# A nanobody against ribose-5-phosphate isomerase A

The starting design is a 120-residue nanobody that sits against a strand and nearby loops of ribose-5-phosphate isomerase A from Rhodopseudomonas palustris. None of these binders was made or assayed; all structures and effects on binding are computed.

Target sequence: MNKEDLKRQAAARALDEVRDGMKIGLGTGSTAKHFVELLGEKVRAGLDVIGVPTSEVTRADAERCGIRLTTLDEIDRLDLTVDGADEIDPRLELIKGGGGALLREKIVAAASDRMIVIADETKWVDCLGHFPLPVEVIPFGLAATRRAIEQACAEVGASGRLQLREGKDGHAFVTDGGHWIIDAHLGRIPDAPRLAQLLSAIPGVVEHGLFIGIASTVVLAGTDGIRTVERA

Starting design: EVQLVESGGGLVQPGGSLTLSCAASGFTIKDYDMAWYRQAPGKKRELVAGVMRPGTKVYMDSVKGRFTISRDNAKNSVYLQMNSLRAEDTAVYYCAASLRFRLTGNWDYWGQGTLVTVSS

Here is the predicted structure of the unmutated complex.
């Protein structure tokens, strides 16, 4: 069984939580794309839902699948957000942002009553940080912001290479919000909640990939089947 | 000298309830992730439910909503409340402990098991 099959299974399981009349946040990334496609099949068969996309890529995909869309300017709360993650720990803390959509993903998830995270089992880790932590930053003052990020990491006992993410053309990757991303290669994040607070205090940081206290449920697909993890 | 001793298994009718207990000795469960596994005749051992040190709980999909795992650190014990039992829940149930939660069956310590039979 390959990783794509597992991602699809997790997405299918999360679809069981969707009901007529729901307002749903639509995540970004390869696992979330399976959910959008499967949801689209249900919508074309008569399911009545409205979505809020987490990225321009997801918006386009959802429109192609026939899903009616709205914005968080037109509604202020969602019943459910379904999204993936790059890492998930035992406290249901996440690293997200490998695809560069973390800002809108966090805004949409925070506006939701529930966030269901869908993932294959390889995303479950004992401690966050093997996956590089994305930090979304304003281009202005990059050198000062990089130094402040480095200091924040050191305060929690973490260190590593801080790399400006490049796009396909060799220039800086630009998010949907017009920002840059610094990827922090920390290896291990001993105190993720503390680091999240420190990063949020940096003037040049827009947002970061640590999702603390946001995820409600994790659906993990593995070779031994589906497991559902609920936050305590 | 570590031991995990399960109890509370038995014969029960469909729709009935049982509470399984696992008493630990030789270590303090508060520092461990705890789980219940089960093995039905002819099947591989599978994770039924787990409770991690932060309090996070995991359930196999087929038992979610029917089974509840809990831990009592003062009694050094873990419990599995099983409600709305079905014939397919028939299995030997094993208590397991590890310093880290694992989705596979490679836990550090295992009990001897207690048999649960769901039959008319």
């Amino acid at each position: 069984m390959n990783k794509e099959d597992l991602k699809r299974q997790a997405a299918a399981r999360a679809l069981d939580e969707v009901r007529d009349g729901m307002k749903i946040g639509l995540g970004t990334g390869s696992t979330a794309k399976h959910f959008v496609e499967l949801l689209g099949e249900k919508v074309r068969a008569g399911l009545d839902v409205i979505g809020v996309p987490t990225s321009e890529v997801t918006r386009a995909d959802a429109e192609r699948c026939g899903i009616r869309l709205t914005t968080l300017d037109e509604i202020d709360r969602l019943d459910l957000t379904v999204d993936g993650a790059d890492e998930i720990d035992p406290r249901l803390e996440l690293i997200k942002g490998g695809g560069g959509a973390l800002l809108r993903e966090k805004i949409v998830a925070a506006a939701s009553d529930r966030m269901i995270v869908i993932a294959d089992e390889t995303k479950w880790v004992d401690c966050l940080g093997h996956f590089p932590l994305p930090v979304e930053v304003i281009p202005f003052g990059l050198a000062a912001t990089r130094r402040a990020i480095e200091q924040a990491c050191a305060e929690v006992g973490a260190s590593g290479r801080l790399q400006l993410r490049e796009g396909k053309d060799g220039h800086a990757f630009v998010t949907d919000g017009g920002h840059w991303i610094i990827d922090a290669h920390l290896g291990r994040i001993p105190d993720a909640p503390r680091l999240a607070q420190l990063l949020s205090a940096i003037p040049g940081v827009v947002e970061h990939g640590l999702f603390i206290g946001i995820a409600s449920t994790v659906v993990l697909a593995g070779t031994d089947g589906i497991r559902t993890v609920e936050r305590a | 000298e570590v031991q995990l001793v399960e109890s509370g298994g038995g014969l029960v009718q469909p729709g009935g309830s049982l509470t399984l207990s696992c008493a630990a000795s030789g270590f303090t469960i508060k520092d461990y992730d705890m789980a219940w596994y089960r093995q039905a005749p002819g099947k591989k051992r599978e994770l039924v439910a787990g409770v991690m040190r932060p309090g996070t709980k995991v359930y196999m999909d087929s038992v979610k909503g029917r089974f509840t795992i809990s831990r009592d650190n003062a009694k050094n014990s873990v419990y599995l409340q099983m409600n709305s039992l079905r014939a397919e829940d028939t299995a030997v149930y094993y208590c397991a402990a590890s310093l880290r939660f694992r989705l596979t069956g490679n836990w550090d310590y295992w009990g001897q098991g207690t048999l649960v039979t769901v039959s008319s």

Numbering is sequential along each chain, not by an antibody scheme. In the binder's CDR2 loop, Lys57 and Tyr59 pair backbone to backbone with target Glu230 and Thr228, while Val58 rests on target Arg227 and Val229. Binder Met52 lies against target Pro90 and Trp124, Pro54 meets target Arg91, and Thr56 hydrogen-bonds to the backbone of target Pro90.

From the binder's framework, Asp61 and Lys64 form salt bridges with target Arg13 and Glu230, respectively. In CDR3, Leu103 covers target Glu121, Trp124 and Leu220. Each mutant is built on and compared with the template, the best design so far.

## CDR2 along the target's strand and loops

The first mutant, T56F with G105D and N106D, leaves predicted affinity about the same. Phe56 gives up the hydrogen bond to target Pro90 and spreads over target Arg91, Leu92, Glu230 and Arg231, so packing may offset the lost bond. Neither new aspartate has a lasting contact. The starting design remains the template.

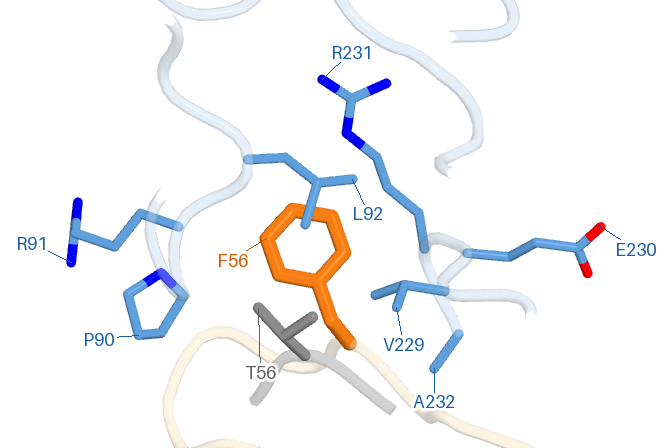
T56F near target Pro90, Arg91 and Glu230, with the old side chain gray, the new one orange and target residues blue. Throughout, dashed lines are the polar contacts of just the one model drawn; some don't hold up in repeat predictions, and the text doesn't count them.

Combining M52V, T56R and V58M brings a large predicted loss. The binder cannot be placed reliably, so its new contacts are unknown. Valine may fall short of target Pro90 and Trp124, and Arg56 may be repelled by target Arg91, but neither effect is isolated.

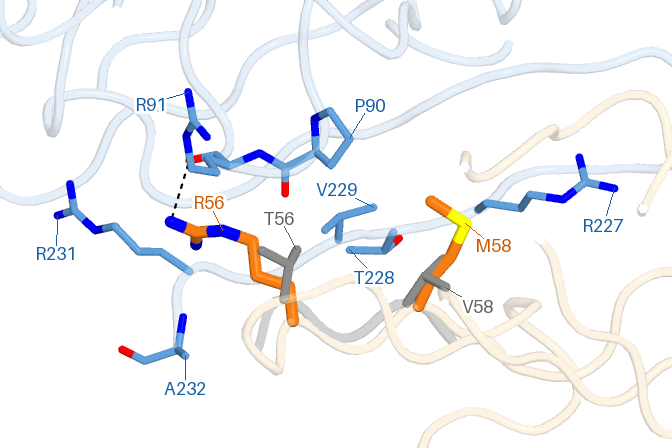
T56R and V58M with target Pro90, Arg91, Arg227 and Val229.

K57A with R100E is strongly disfavored by the calculation, and no dependable arrangement emerges. Alanine could in principle keep Lys57's backbone bond to target Glu230, so that contact does not explain the result. Binder Arg100 only grazes target Asp126, though a glutamate there might be repelled.

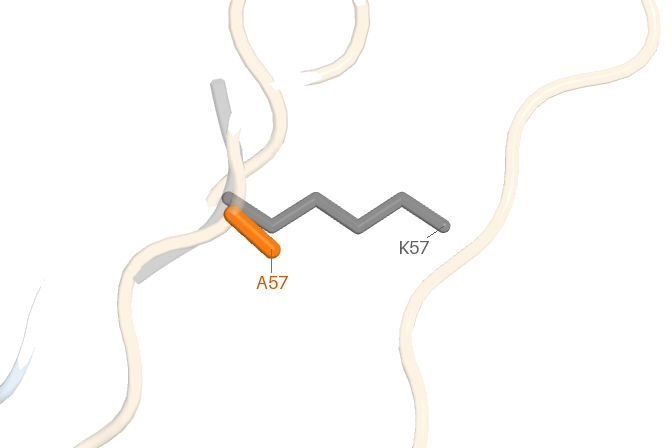
K57A, with no target residue close enough to draw.

With M52Y and P54L, the modelled interaction gets weaker. Tyr52 still meets target Pro90 and Trp124 and adds a hydrogen bond to the latter, but Leu54 scarcely reaches target Arg91. Binder Lys57 loses its pairing with target Glu230, and Leu103 leaves target Glu121 and Leu220. The bulkier side chains may push the binder out of position.

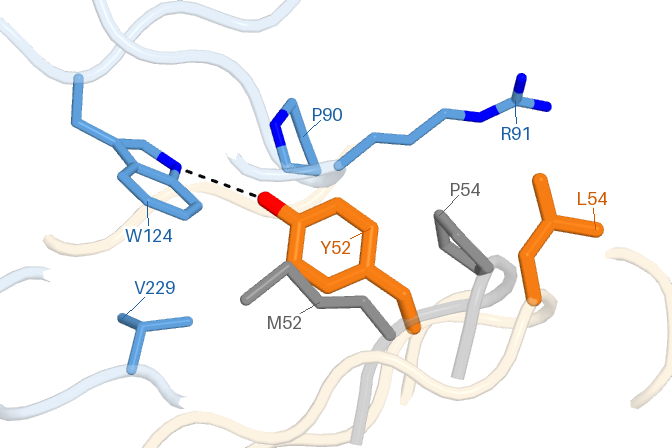
M52Y and P54L beside target Pro90, Arg91 and Trp124.

Predicted affinity is much lower for I29V with K57T, and the complex is poorly defined. Binder Ile29, in CDR1, has no regular target partner, so suspicion falls on position 57, where a branched threonine might disturb the pairing with target Glu230.

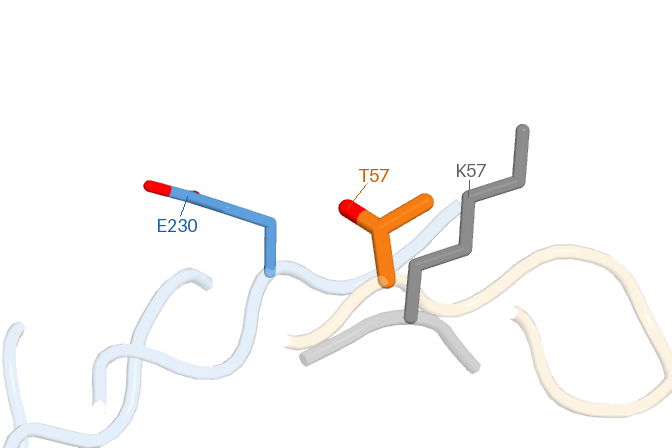
K57T next to target Glu230.

K57H with Y59W makes little difference to the modelled interaction. Both keep their backbone bonds to the target strand, and the broad Trp59 ring also lies on target Thr228 and Glu230. However, binder Met52 and Pro54 come away from target Pro90, Trp124 and Arg91, perhaps cancelling any benefit.

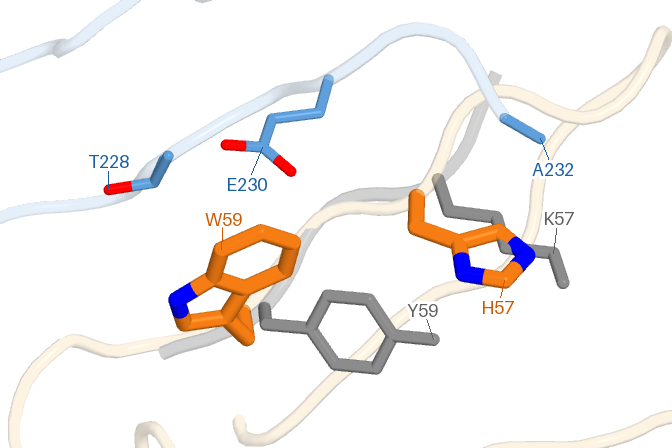
Y59W and K57H alongside target Thr228, Glu230 and Ala232.

Under T56Y and K57G, the modelled interface deteriorates sharply, leaving no trustworthy geometry to inspect. Tyrosine is probably too long to reproduce Thr56's bond to target Pro90, and flexible glycine may loosen the backbone that pairs with target Glu230.

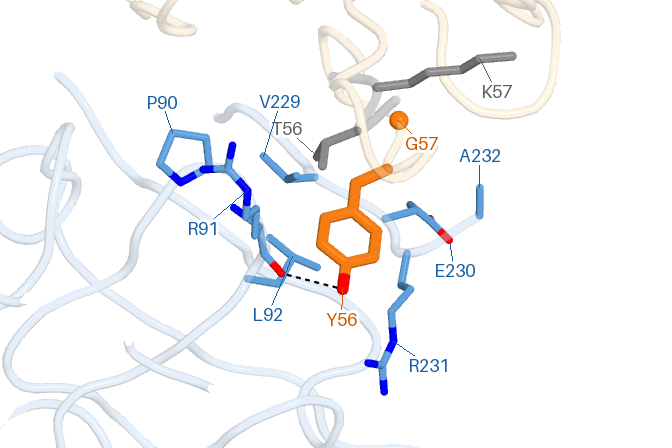
T56Y and K57G near target Pro90, Arg91 and Glu230.

M52I, T56R and V58E together produce a large predicted loss, with the binder's placement uncertain. Glutamate puts a charge where Val58 touches target Arg227 and the nonpolar Val229. The earlier M52V mutant also has T56R and a beta-branched residue at 52, so either shared feature could contribute.

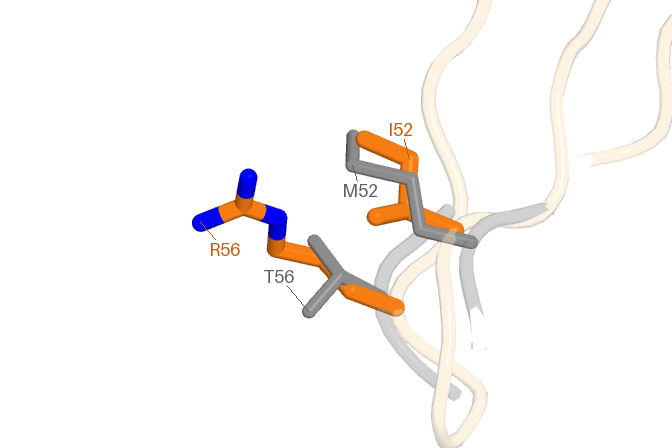
T56R and M52I, with the old binder laid onto the new pose and no target residue near enough to draw.

I29V with T56S gives a predicted gain. Ser56 keeps the hydrogen bond to the backbone of target Pro90, and binder Pro54 now touches that proline too, while Val29 has no steady partner. Removing threonine's methyl group may let the loop settle closer, though the replacements are not separated. Since Val29 is tolerated here, K57T is the likelier cause of the earlier I29V mutant's loss. Val29 and Ser56 enter the template.

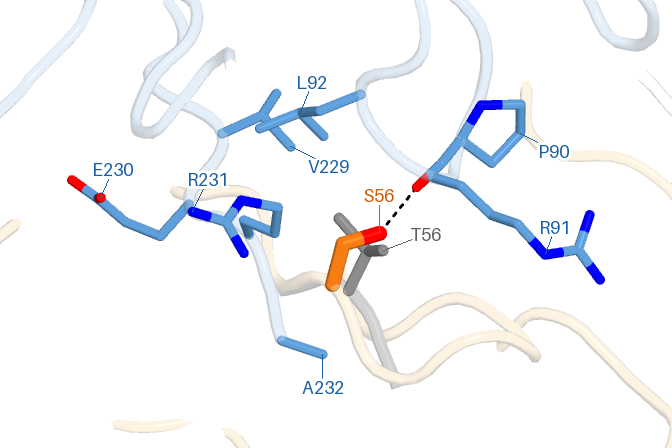
T56S among target Pro90, Arg91, Leu92 and Glu230.

## CDR2 and CDR3 around target Trp124

The mutant carrying K30R, M52A and L103F is about level with the template in the calculation. Where Leu103 touches target Glu121 and Leu220, Phe103 spans target Trp124, Leu220 and Arg227, and binder Lys44 gains a salt bridge to target Asp224. Small Ala52, however, loses target Trp124 and hardly reaches Pro90, which may offset those additions. Binder Arg30 makes no lasting contact, and the template is unchanged.

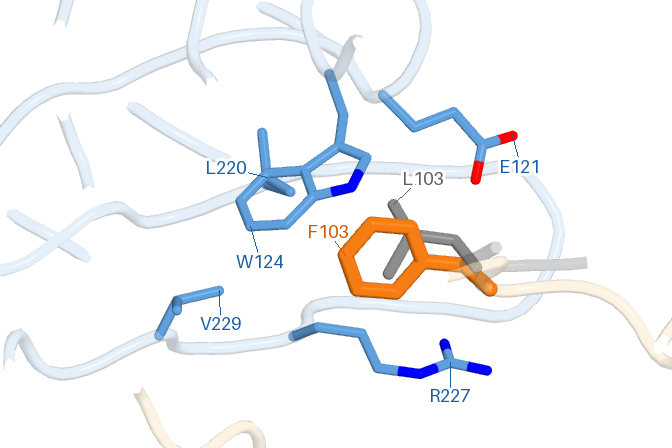
L103F with target Glu121, Trp124, Leu220, Arg227 and Val229.

Pairing M52L with L103F makes the modelled interaction stronger. Phe103 finds the same partners as in the previous mutant and the binder's Lys44 bridge reappears, but Leu52 preserves the packing on target Pro90 and Trp124. Binder Lys64 also moves away from the like charge of target Arg13. The comparison suggests that position 52 benefits from enough nonpolar bulk to reach the target, although these two mutants also differ at 30. Both replacements are carried forward.

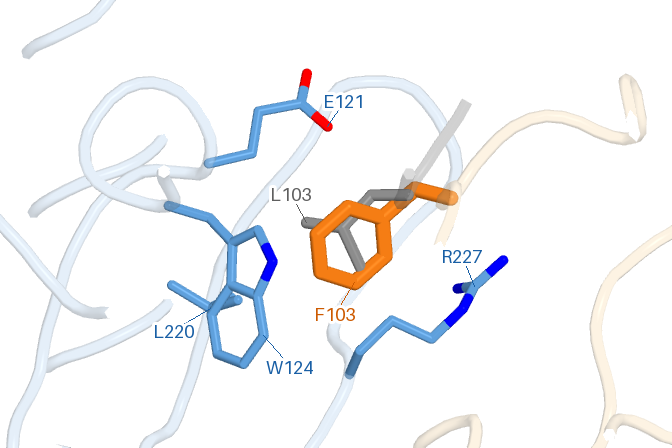
L103F against target Trp124, Leu220 and Arg227.

For K57N with F101Y, predicted affinity is far lower. Asn57 retains the backbone bond to target Glu230, and Tyr101 rests on target Trp124, which Phe101 only brushes. Elsewhere, binder Lys44, Leu52 and Asp61 lose, respectively, the bridge to target Asp224, the packing on target Pro90 and a backbone bond to target Ile226. Binder Lys64 again approaches target Arg13. These scattered changes suggest a shift of the whole binder, which either replacement could cause.

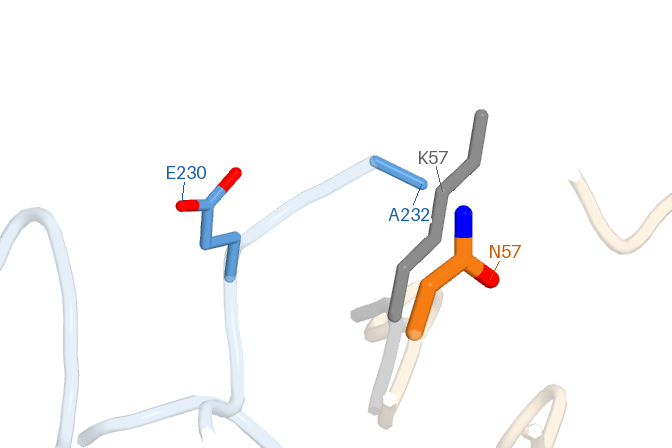
K57N beside target Glu230 and Ala232.

## CDR3 and the edge of the interface

K30R, R102H and G105T yield no appreciable predicted change and are not kept. None of these positions engages the target steadily before or after, which fits the result, although binder Leu47 slips off target Arg227.

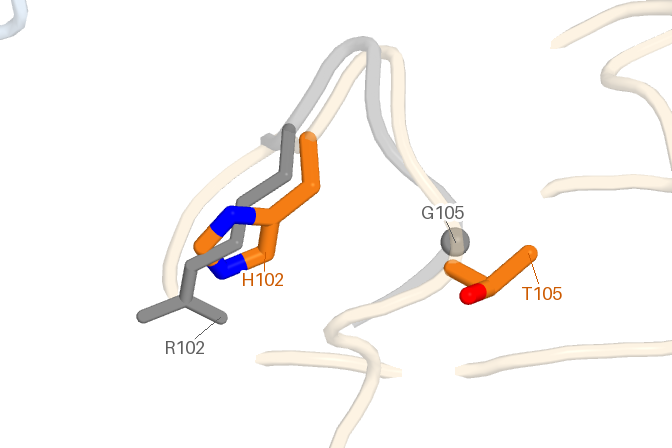
R102H and G105T, with no target residue within drawing range.

With R53K, R100K and N106E, the modelled interface improves. In the template, Arg100 by now lies against target Asp126 and forms a salt bridge with it, and Lys100 does the same. Binder positions 53 and 106 have no persistent contact either way. The contacts therefore do not explain the gain, and no single replacement can take the credit. All three join the template.

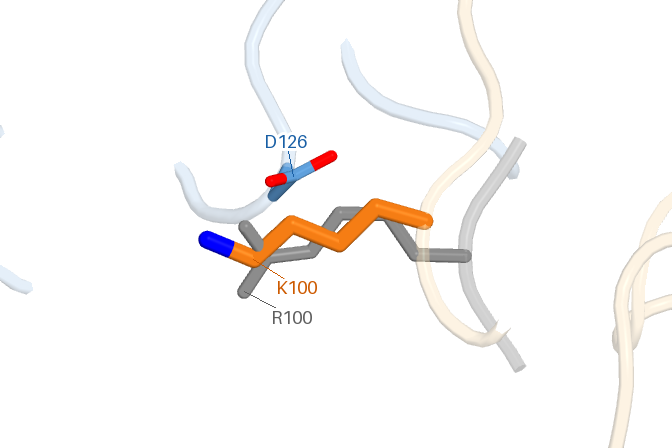
R100K next to target Asp126.

Y59T with F103I is neither favored nor disfavored by the calculation. Thr59 keeps the backbone bond to target Thr228. Ile103 stays on target Trp124, exchanging the ring's other packing for contact with target Glu121 and a backbone hydrogen bond to target Arg227. Binder Lys100 loses target Asp126, while Met60 gains target Gly225 and Ile226, possibly an even trade. The template stays as it is.

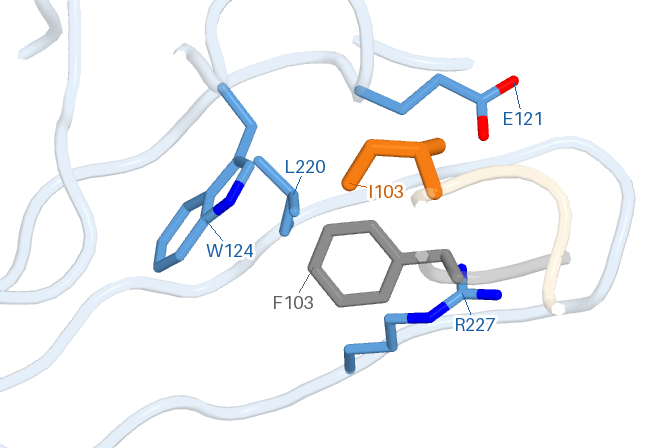
F103I among target Glu121, Trp124, Leu220 and Arg227.

## The interface as a whole

The best design overall carries I29V, M52L, R53K, T56S, R100K, L103F and N106E, and its predicted affinity is much higher than the starting design's.

Final design: EVQLVESGGGLVQPGGSLTLSCAASGFTVKDYDMAWYRQAPGKKRELVAGVLKPGSKVYMDSVKGRFTISRDNAKNSVYLQMNSLRAEDTAVYYCAASLKFRFTGEWDYWGQGTLVTVSS

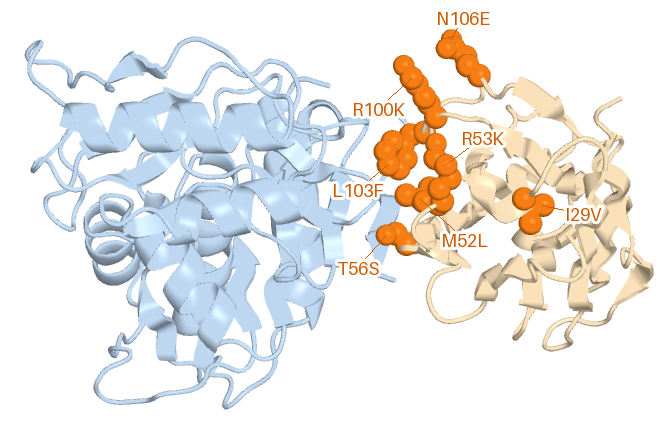
The whole final complex, with the target pale blue, the binder pale orange and side chains that differ from the start as orange spheres.

The predictions favor a binder whose positions 57 and 59 pair with the backbone of target Glu230 and Thr228, supported by salt bridges from Asp61, Lys64 and Lys100 to target Arg13, Glu230 and Asp126. They also favor a medium-sized nonpolar residue such as leucine at 52, against target Pro90 and Trp124, and a small hydroxyl side chain at 56. Position 103 suits a hydrophobic residue, phenylalanine or isoleucine, that reaches target Trp124. Position 59 tolerates tyrosine, tryptophan or threonine.

Because the replacements come in groups, the cautions are inferences. The predictions favor keeping binder Pro54, Val58 and Lys57, with histidine the only alternative at 57 seen without a large loss. They argue against arginine at 56, valine, isoleucine or tyrosine at 52, and a negative charge at 100, facing target Asp126.